Researcher: The binder covers a patch of helices and loops on a HEPN domain-containing protein from Rhodobacterales, where hydrophobic side chains lie beside an acidic helical face.

The target sequence is: MCSTIPRSLVELQEYARFHYEGLQNAALLLAGPFALKRVQSLLDDILSSRTITRRLQVGIVDIHKLLSLYHAHDPDRIEAAYFAEIDFCDPFIEDICLLTEALTDILYRLELDPGQPLADYLMVA

The starting minibinder, 84 residues long, is: VSEEETEEAREIAIRILREIAGKAITVGGADASSPEEREEIERLIESASAVRVFVETRADGSTVYRIFFRDADGKNRVLIITVP

Backbone model:
């Protein structure tokens, strides 16, 4: 009986299931083993949920901020230390970019504000 | 990443920055909203030891550019630009 699960949650669960290992590998690269554990826990909660709770909303936005490098230049955040050592010539970086945009599309369909990304340009003619 | 790939990426990154010049923009991380700041970022990219540009399309048709570069001091930097 899946009629009680919103379509947008099903899309999020499909994303979490398909990218389960990739998202954990990205978290490890971008913010280390504690971030990996937090992401894994959140993915497990997403996959077991029947509703999109506020806790899931906050967690999904936090994953998006991690993937989008939102804090990569913030010296008070561990992300900055990890970003300083990243080899952005590694092919895995492209995979992280794709993970980020797929999640951005899901956040828009969930009507969640992904926050101000590191850089957005609105071109005005 | 070869030297040729870096030079191609550098040219692309500078072209993107010049194409958005004078337009209303929101910039995080590396701020390119003013002519002075954009020109500084262009100088950093011109002297960068490594550059990568990733281009993705969102479901709404907008284009997202991610410009990674290592500046002359060896510091990794990223600039993310969304174009409607």
């Amino acid at each position: 009986m899946c009629s009680t699960i919103p379509r947008s949650l099903v899309e999020l669960q499909e994303y979490a299931r398909f990218h389960y290992e990739g998202l954990q590998n990205a978290a490890l690269l971008l913010a280390g083993p504690f971030a990996l554990k937090r992401v894994q826990s959140l993915l497990d909660d997403i996959l077991s949920s029947r509703t999109i709770t506020r806790r899931l909303q906050v967690g999904i936005v936090d994953i998006h901020k991690l993937l989008s490098l939102y804090h990569a230049h913030d010296p008070d955040r561990i992300e900055a230390a990890y970003f300083a050592e990243i080899d952005f010539c590694d092919p895995f970086i492209e995979d992280i970019c794709l993970l980020t945009e797929a999640l951005t599309d899901i956040l828009y369909r969930l009507e969640l504000d992904p926050g101000q990304p590191l850089a957005d340009y609105l071109m005005v003619a | 990443v070869s030297e040729e790939e870096t030079e191609e990426a550098r040219e692309i990154a500078i072209r993107i920055l010049r194409e958005i010049a004078g337009k209303a923009i929101t910039v995080g991380g590396a701020d390119a909203s003013s002519p002075e700041e954009r020109e500084e970022i262009e100088r950093l990219i011109e002297s960068a030891s490594a550059v990568r540009v990733f281009v993705e399309t969102r479901a709404d048709g907008s284009t997202v550019y991610r410009i990674f570069f290592r500046d002359a001091d060896g510091k990794n930097r990223v600039l993310i630009i969304t174009v409607p």

How do they meet?

Modeller: All structures and binding effects here are predictions, not experimental findings. The binder presents three strands. Its F68, N76 and V78 gather around target F83, its R52 and R70 lie against target F88, and its R58 and R66 form salt bridges with target E101. Each variant mutates the best binder so far, which we call the reference.

Researcher: Binder G28 grazes target P117 and A119, E56 touches target E101, and R66 contacts C97 as well as E101. Does G28L/E56R/R66M render the binder less effective?

Modeller: Yes, far less effective, as predicted. L28 only brushes target M123, R56 still touches E101, and M66 keeps just C97. Losing the salt bridge may be costly, though the three mutations cannot be separated.

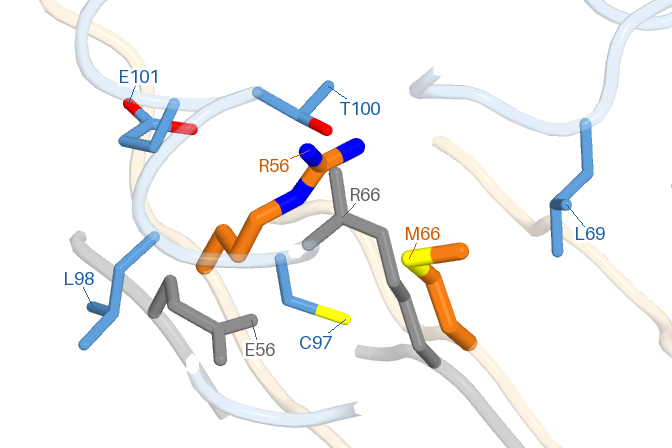
E56R/R66M near target C97 and E101, with old side chains gray, new ones orange and target residues blue. In every panel, a dashed line is a polar contact in that particular model; the description keeps to bonds found in a majority of the models.

Researcher: Binder A59 contacts target D105, V78 rests against target L69 and F83, and T82 skims Y121. Might A59F/V78P/T82V make a weaker binder?

Modeller: Yes, a much weaker one in the model. F59 adds target Y108, but P78 loses L69, V82 has no stable contact, and binder R58 and V64 let go of target E101. Proline lacks a backbone NH and may disturb the strand.

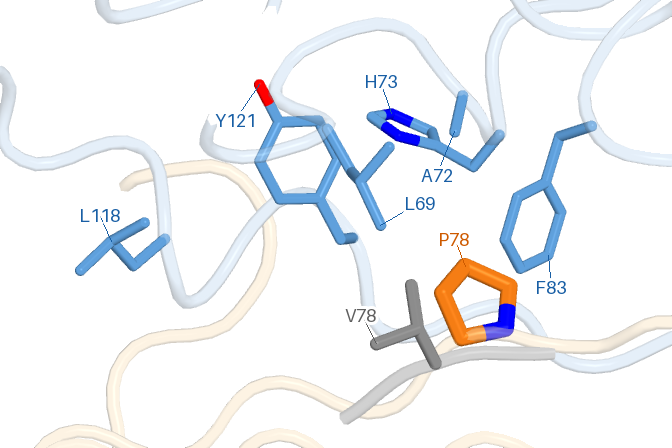
V78P beside target L69, H73 and F83.

Researcher: Binder F54, on the first strand, lies against target I93, E94 and C97. Does F54L improve binding?

Modeller: Yes, predicted binding improves, and this becomes the reference. Leucine keeps target I93 and E94 but gives up C97. The binder shifts, bringing its E56 near the like-charged target E94. These contacts do not explain the gain; perhaps the smaller side chain lets the sheet settle more comfortably.

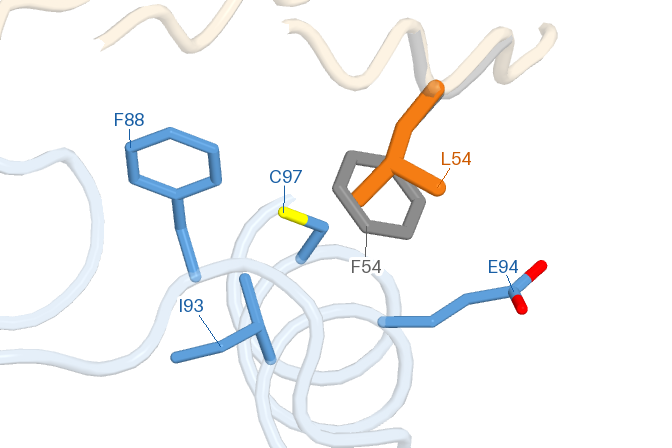
F54L beside target I93, E94 and C97.

Researcher: Binder E56 now touches target L98 and E101, R66 retains its salt bridge, and V78 contacts target L69, F83 and H73. Would E56Y/R66F/V78I help or hurt?

Modeller: It is predicted to hurt. Y56 adds target C97 and a hydrogen bond to the E94 backbone, while I78 preserves valine's contacts. F66 lies against target C97 and E101 but cannot pair with the charge, which may outweigh those additions.

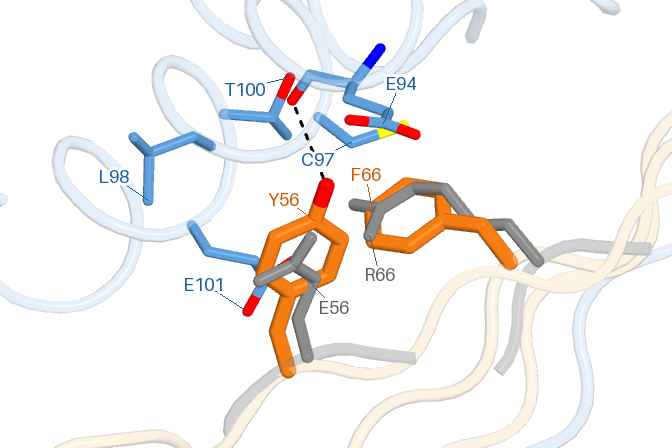
E56Y/R66F near target E94, C97 and E101.

Researcher: Binder loop residues G29 and D60 have no stable partners, while L54 touches target I93 and E94. Does G29Y/L54F/D60E make binding less effective?

Modeller: Yes, the computed binding is worse. Y29 grazes target H73, F54 regains C97, and E60 approaches the negative D105. Restoring phenylalanine probably undoes the earlier gain, and charge repulsion could add to the cost.

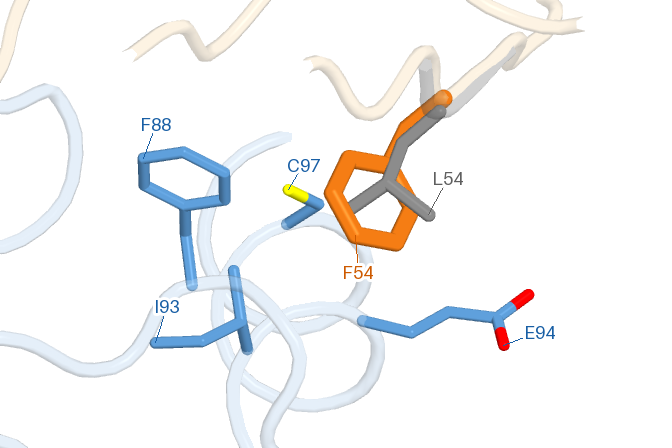
L54F among target F88, I93, E94 and C97.

Researcher: Binder V1 touches target C89, N76 hydrogen-bonds to the target backbone at F83, A84 and I86, and V78 covers L69 and F83. I wonder whether V1W/N76Y/V78Y weakens binding.

Modeller: Yes, greatly, according to the prediction. The binder cannot be placed reliably, so its new contacts are unknown. Two bulky rings on the third strand may not fit where smaller residues sit close against the target.

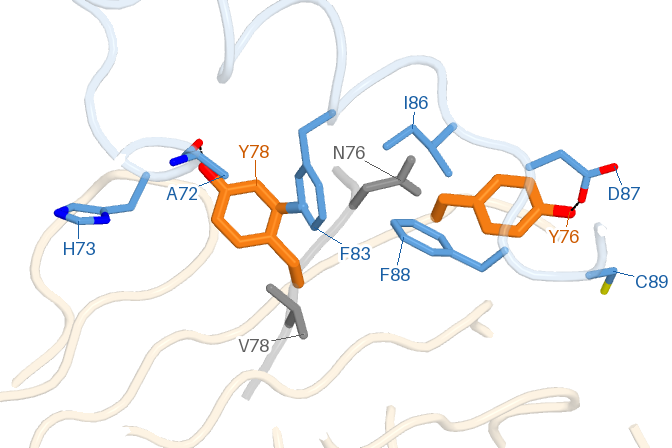
N76Y/V78Y near target H73, F83 and F88.

Researcher: Binder V1 meets target C89, R52 hydrogen-bonds to the target backbone at F88 and D90, and R58 bonds with E101 and Y108. Does V1L/R52H/R58M improve binding?

Modeller: No, it makes predicted binding worse. The replacements keep their packing partners, but both arginines' polar bonds disappear, and in the shifted pose binder R70 leaves target F88. Packing alone seems a poor substitute for those bonds.

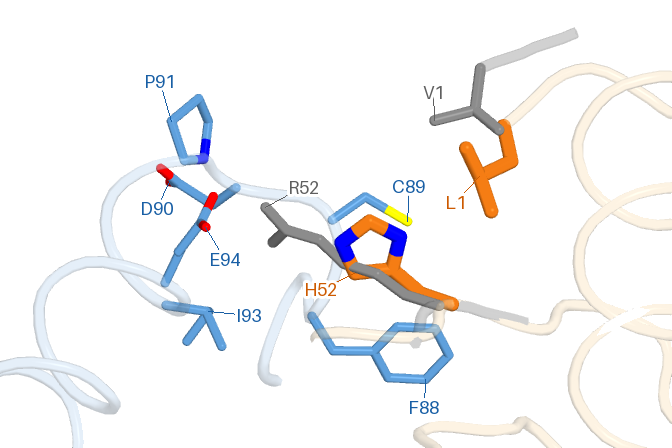
R52H/V1L beside target F88, C89 and D90.

Researcher: Binder L54 contacts target I93 and E94, R66 contacts C97 and E101, and R70 leans on F88. Would L54K/R66P/R70V help or hurt the interaction?

Modeller: It hurts badly in the model, which finds no dependable arrangement for the complex. Proline could disrupt the middle strand while removing its salt bridge, and lysine would put a charge beside the hydrophobic target I93.

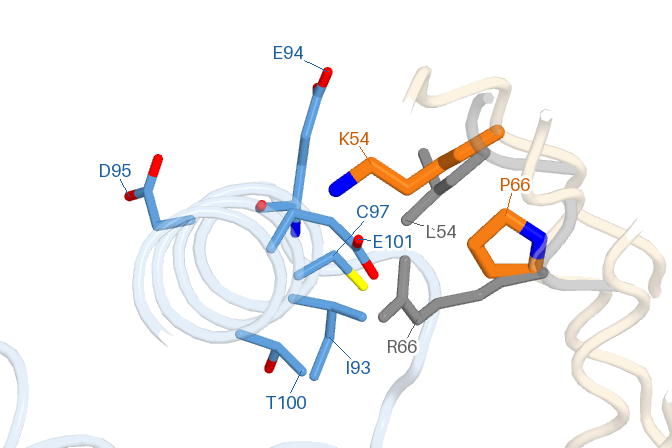
L54K/R66P laid onto the earlier design's pose, near target I93, E94, C97 and E101.

Researcher: Binder V51 brushes target F88, R66 pairs with E101, and N76 bonds to the target backbone around A84. Does V51I/R66E/N76S leave the binder less effective?

Modeller: Yes, it is expected to be far less effective. I51 still only brushes target F88, and S76 retains bonds to A84 and I86. E66 loses the salt bridge and scarcely reaches target C97 as the binder moves. An acid probably suits this acidic face poorly.

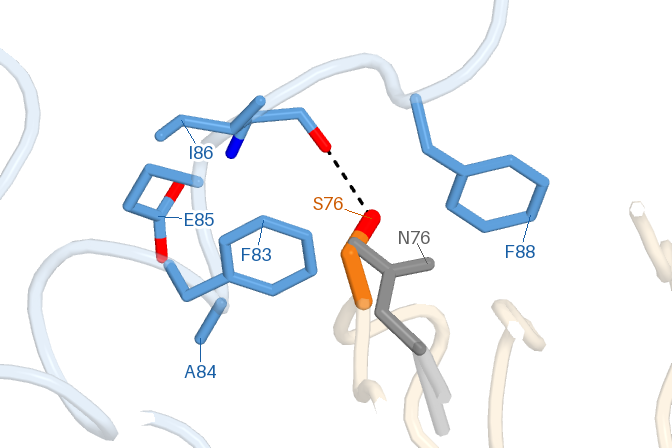
N76S beside target F83, A84, I86 and F88.

Researcher: Binder R52 holds the target loop around F88, D60 has no lasting contact, and R66 bridges to E101. Can you tell me whether R52G/D60H/R66L makes a weaker binder?

Modeller: Yes, a far weaker one by prediction. The pose changes, G52 hardly reaches target F88, H60 finds no partner, and L66 keeps only C97. Removing polar anchors from two parts of the site is a plausible cause.

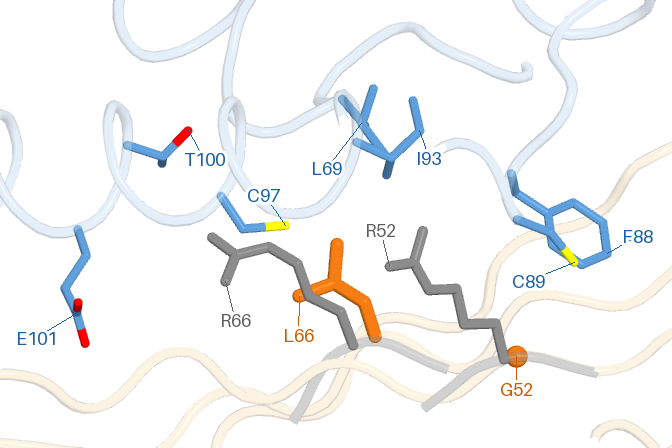
R52G/R66L near target F88, C89, C97 and E101.

Researcher: Binder V64, on the second strand, sits against target E101. Does V64M improve binding?

Modeller: No, modelled binding worsens. Methionine makes only glancing contact with target E101, and binder R58 loses target T104. Compact, beta-branched valine may support the strand and its neighbours better than a long, flexible side chain.

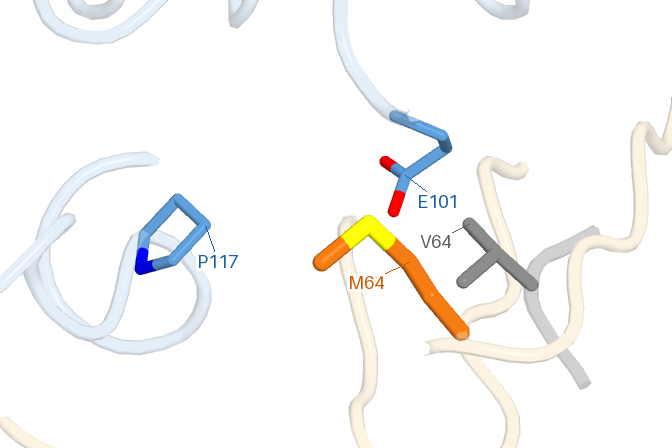
V64M with target E101 and P117.

Researcher: Binder I20, in the helix, has no regular target contact. E56 touches target L98 and E101 near E94, and A59 grazes D105. Would I20E/E56F/A59E help or hurt?

Modeller: It helps in the prediction and becomes the reference. With the pose shifted, F56 covers target C97, L98 and E101, and the repulsion with E94 is gone. E59 forms a salt bridge with target R109 and bonds through its backbone to D105, despite their like charges. E20 stays out of the interface. Replacing an acid with a ring on this partly hydrophobic patch plausibly helps, but no mutation is isolated.

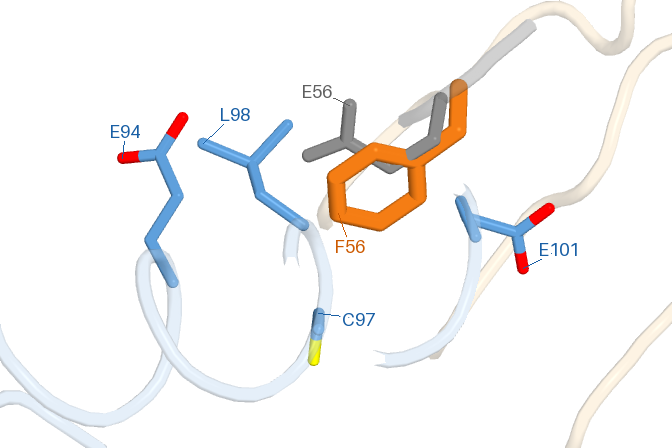
E56F beside target E94, C97, L98 and E101.

Researcher: Binder E59 pairs with target R109, R66 with E101, and F68 nestles among target L69, F83, F88, I93 and C97. Does E59D/R66E/F68W render the binder less effective?

Modeller: Yes, predicted binding falls sharply. D59 keeps the same partners, but E66 faces target E101 with a like charge, and W68 loses C97. Binder R77 and V78 also lose their links to target H73. Charge reversal is a likely contributor, possibly alongside the larger ring.

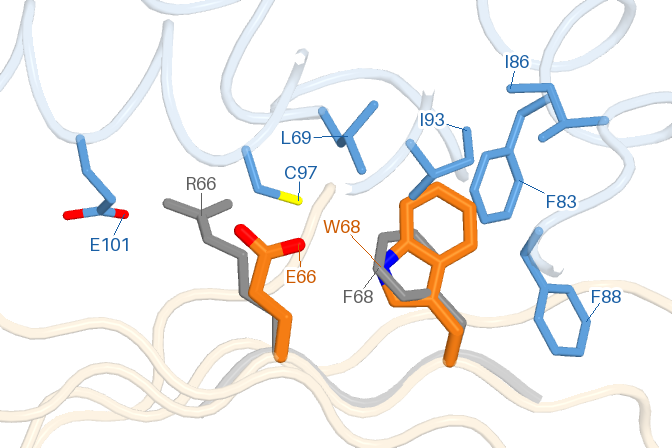
F68W/R66E among target L69, F83, F88, C97 and E101.

Researcher: Binder V27 touches target H73, R66 bridges to E101, and V78 meets L69 and F83 while its backbone bonds to H73. I wonder whether V27L/R66Y/V78F weakens binding.

Modeller: It is predicted to be about equivalent, so the reference stays. L27 and F78 lose target H73, though F78 keeps L69 and F83. Y66 lies against target C97 and hydrogen-bonds to E101, suggesting that a neutral donor can stand in for the salt bridge.

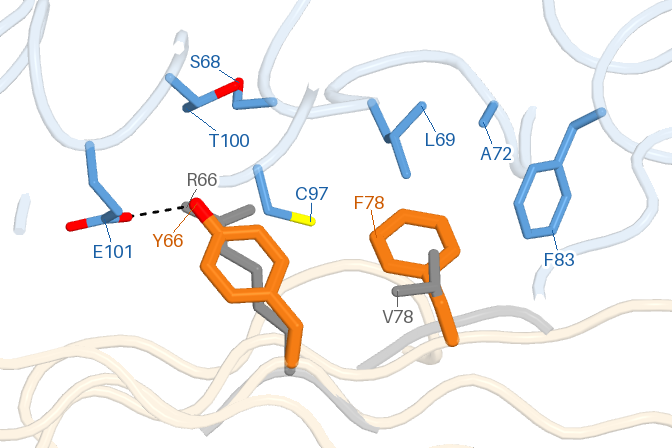
V78F/R66Y near target L69, F83, C97 and E101.

Researcher: Binder N76 bonds to the backbone of target F83, A84 and I86. Does N76Q improve binding?

Modeller: No, it is roughly neutral in the model and is not kept. Glutamine makes the same bonds and still touches target F83 and F88. The amide group seems to matter more than its exact reach.

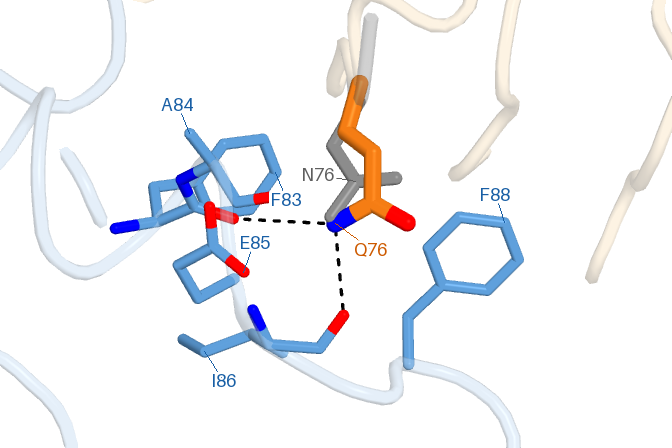
N76Q beside target F83, A84 and I86.

Researcher: Binder G28 lightly touches the target loop at L69, Y70, H71 and H73. Would G28T help or hurt?

Modeller: Neither, really, in the prediction, so glycine stays. Threonine has no persistent contact, and binder R77 loses target H73. These peripheral contacts probably contribute little.

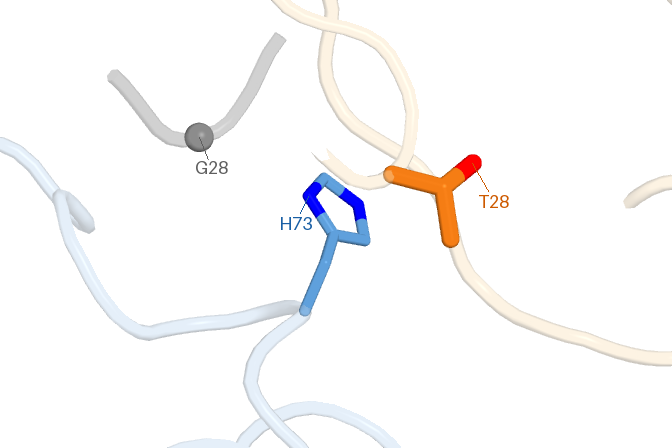
G28T near target H73, with the old binder laid onto the new pose.

Researcher: Binder F68 reaches from the middle strand to target L69, F83, F88, I93 and C97. Does F68D make the binder less effective?

Modeller: Yes, far less effective by prediction, and no trustworthy pose emerges. This single mutation removes a ring and offers a charge to a hydrophobic cluster, where shedding water would probably be costly.

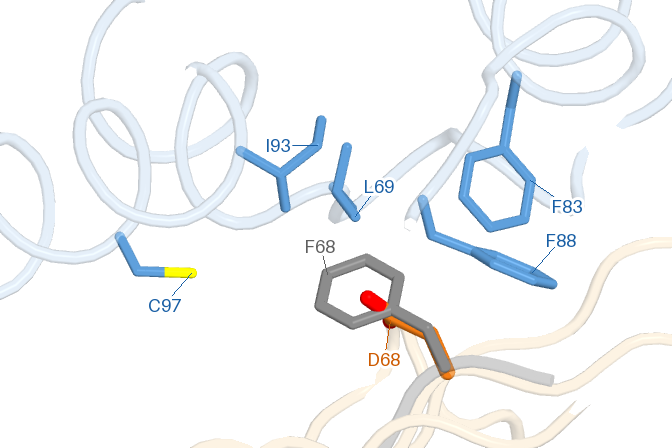
F68D among target L69, F83, F88, I93 and C97.

Researcher: Binder E59 contacts target D105 and pairs with R109. Might E59K make a weaker binder?

Modeller: Predicted binding is about the same, and the reference is unchanged. Lysine still touches target D105 but loses the backbone hydrogen bond and the R109 salt bridge. That bridge therefore looks dispensable, pointing indirectly to E56F as the source of the earlier gain.

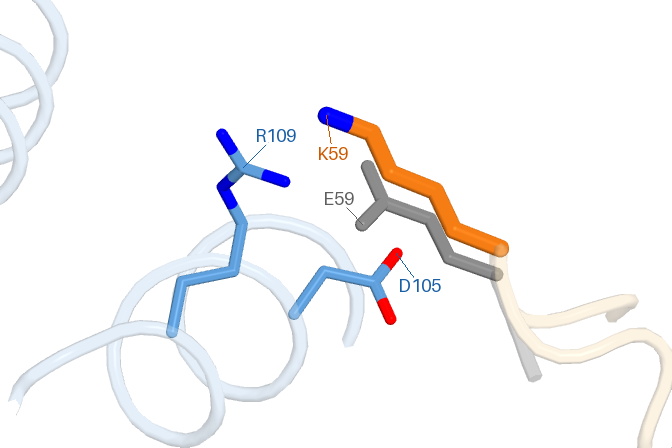
E59K beside target D105 and R109.

Researcher: Which design comes out best overall?

Modeller: The one carrying I20E/F54L/E56F/A59E. It is predicted to bind far better than the start, with a confidently modelled interface.

Its sequence is: VSEEETEEAREIAIRILREEAGKAITVGGADASSPEEREEIERLIESASAVRVLVFTREDGSTVYRIFFRDADGKNRVLIITVP

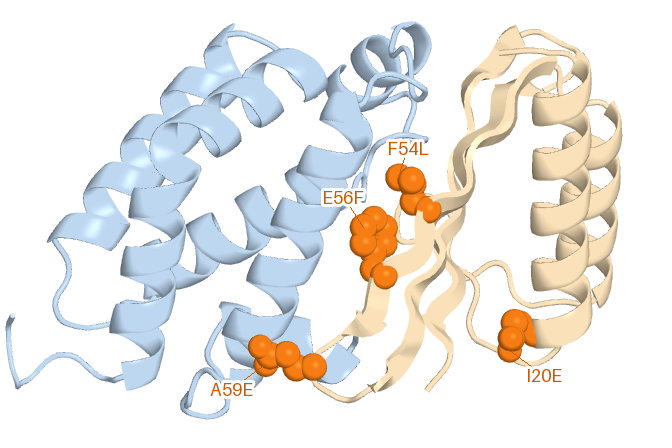
The whole final complex, with the target pale blue, the binder pale orange and side chains that differ from the start as orange spheres.

Researcher: What does this target want from a binder?

Modeller: The predictions favor a hydrophobic centre bordered by hydrogen-bond donors. Binder F68 fills the cluster around target F83 and F88, supported by a hydrophobic residue at binder position 78. Along the target helix, leucine beats phenylalanine at binder position 54, phenylalanine appears to suit 56, and valine beats methionine at 64.

Around that centre, they favor an amide at binder position 76 and arginine at 52 to bond with the target backbone, plus arginine at 58 and a donor at 66, arginine or possibly tyrosine, for target E101. Binder position 59 accepts either charge.

They argue against aspartate at binder position 68 and, less directly because the mutations come in groups, against acidic or purely hydrophobic residues at 66, prolines in the strands, and tyrosines at 76 and 78 together.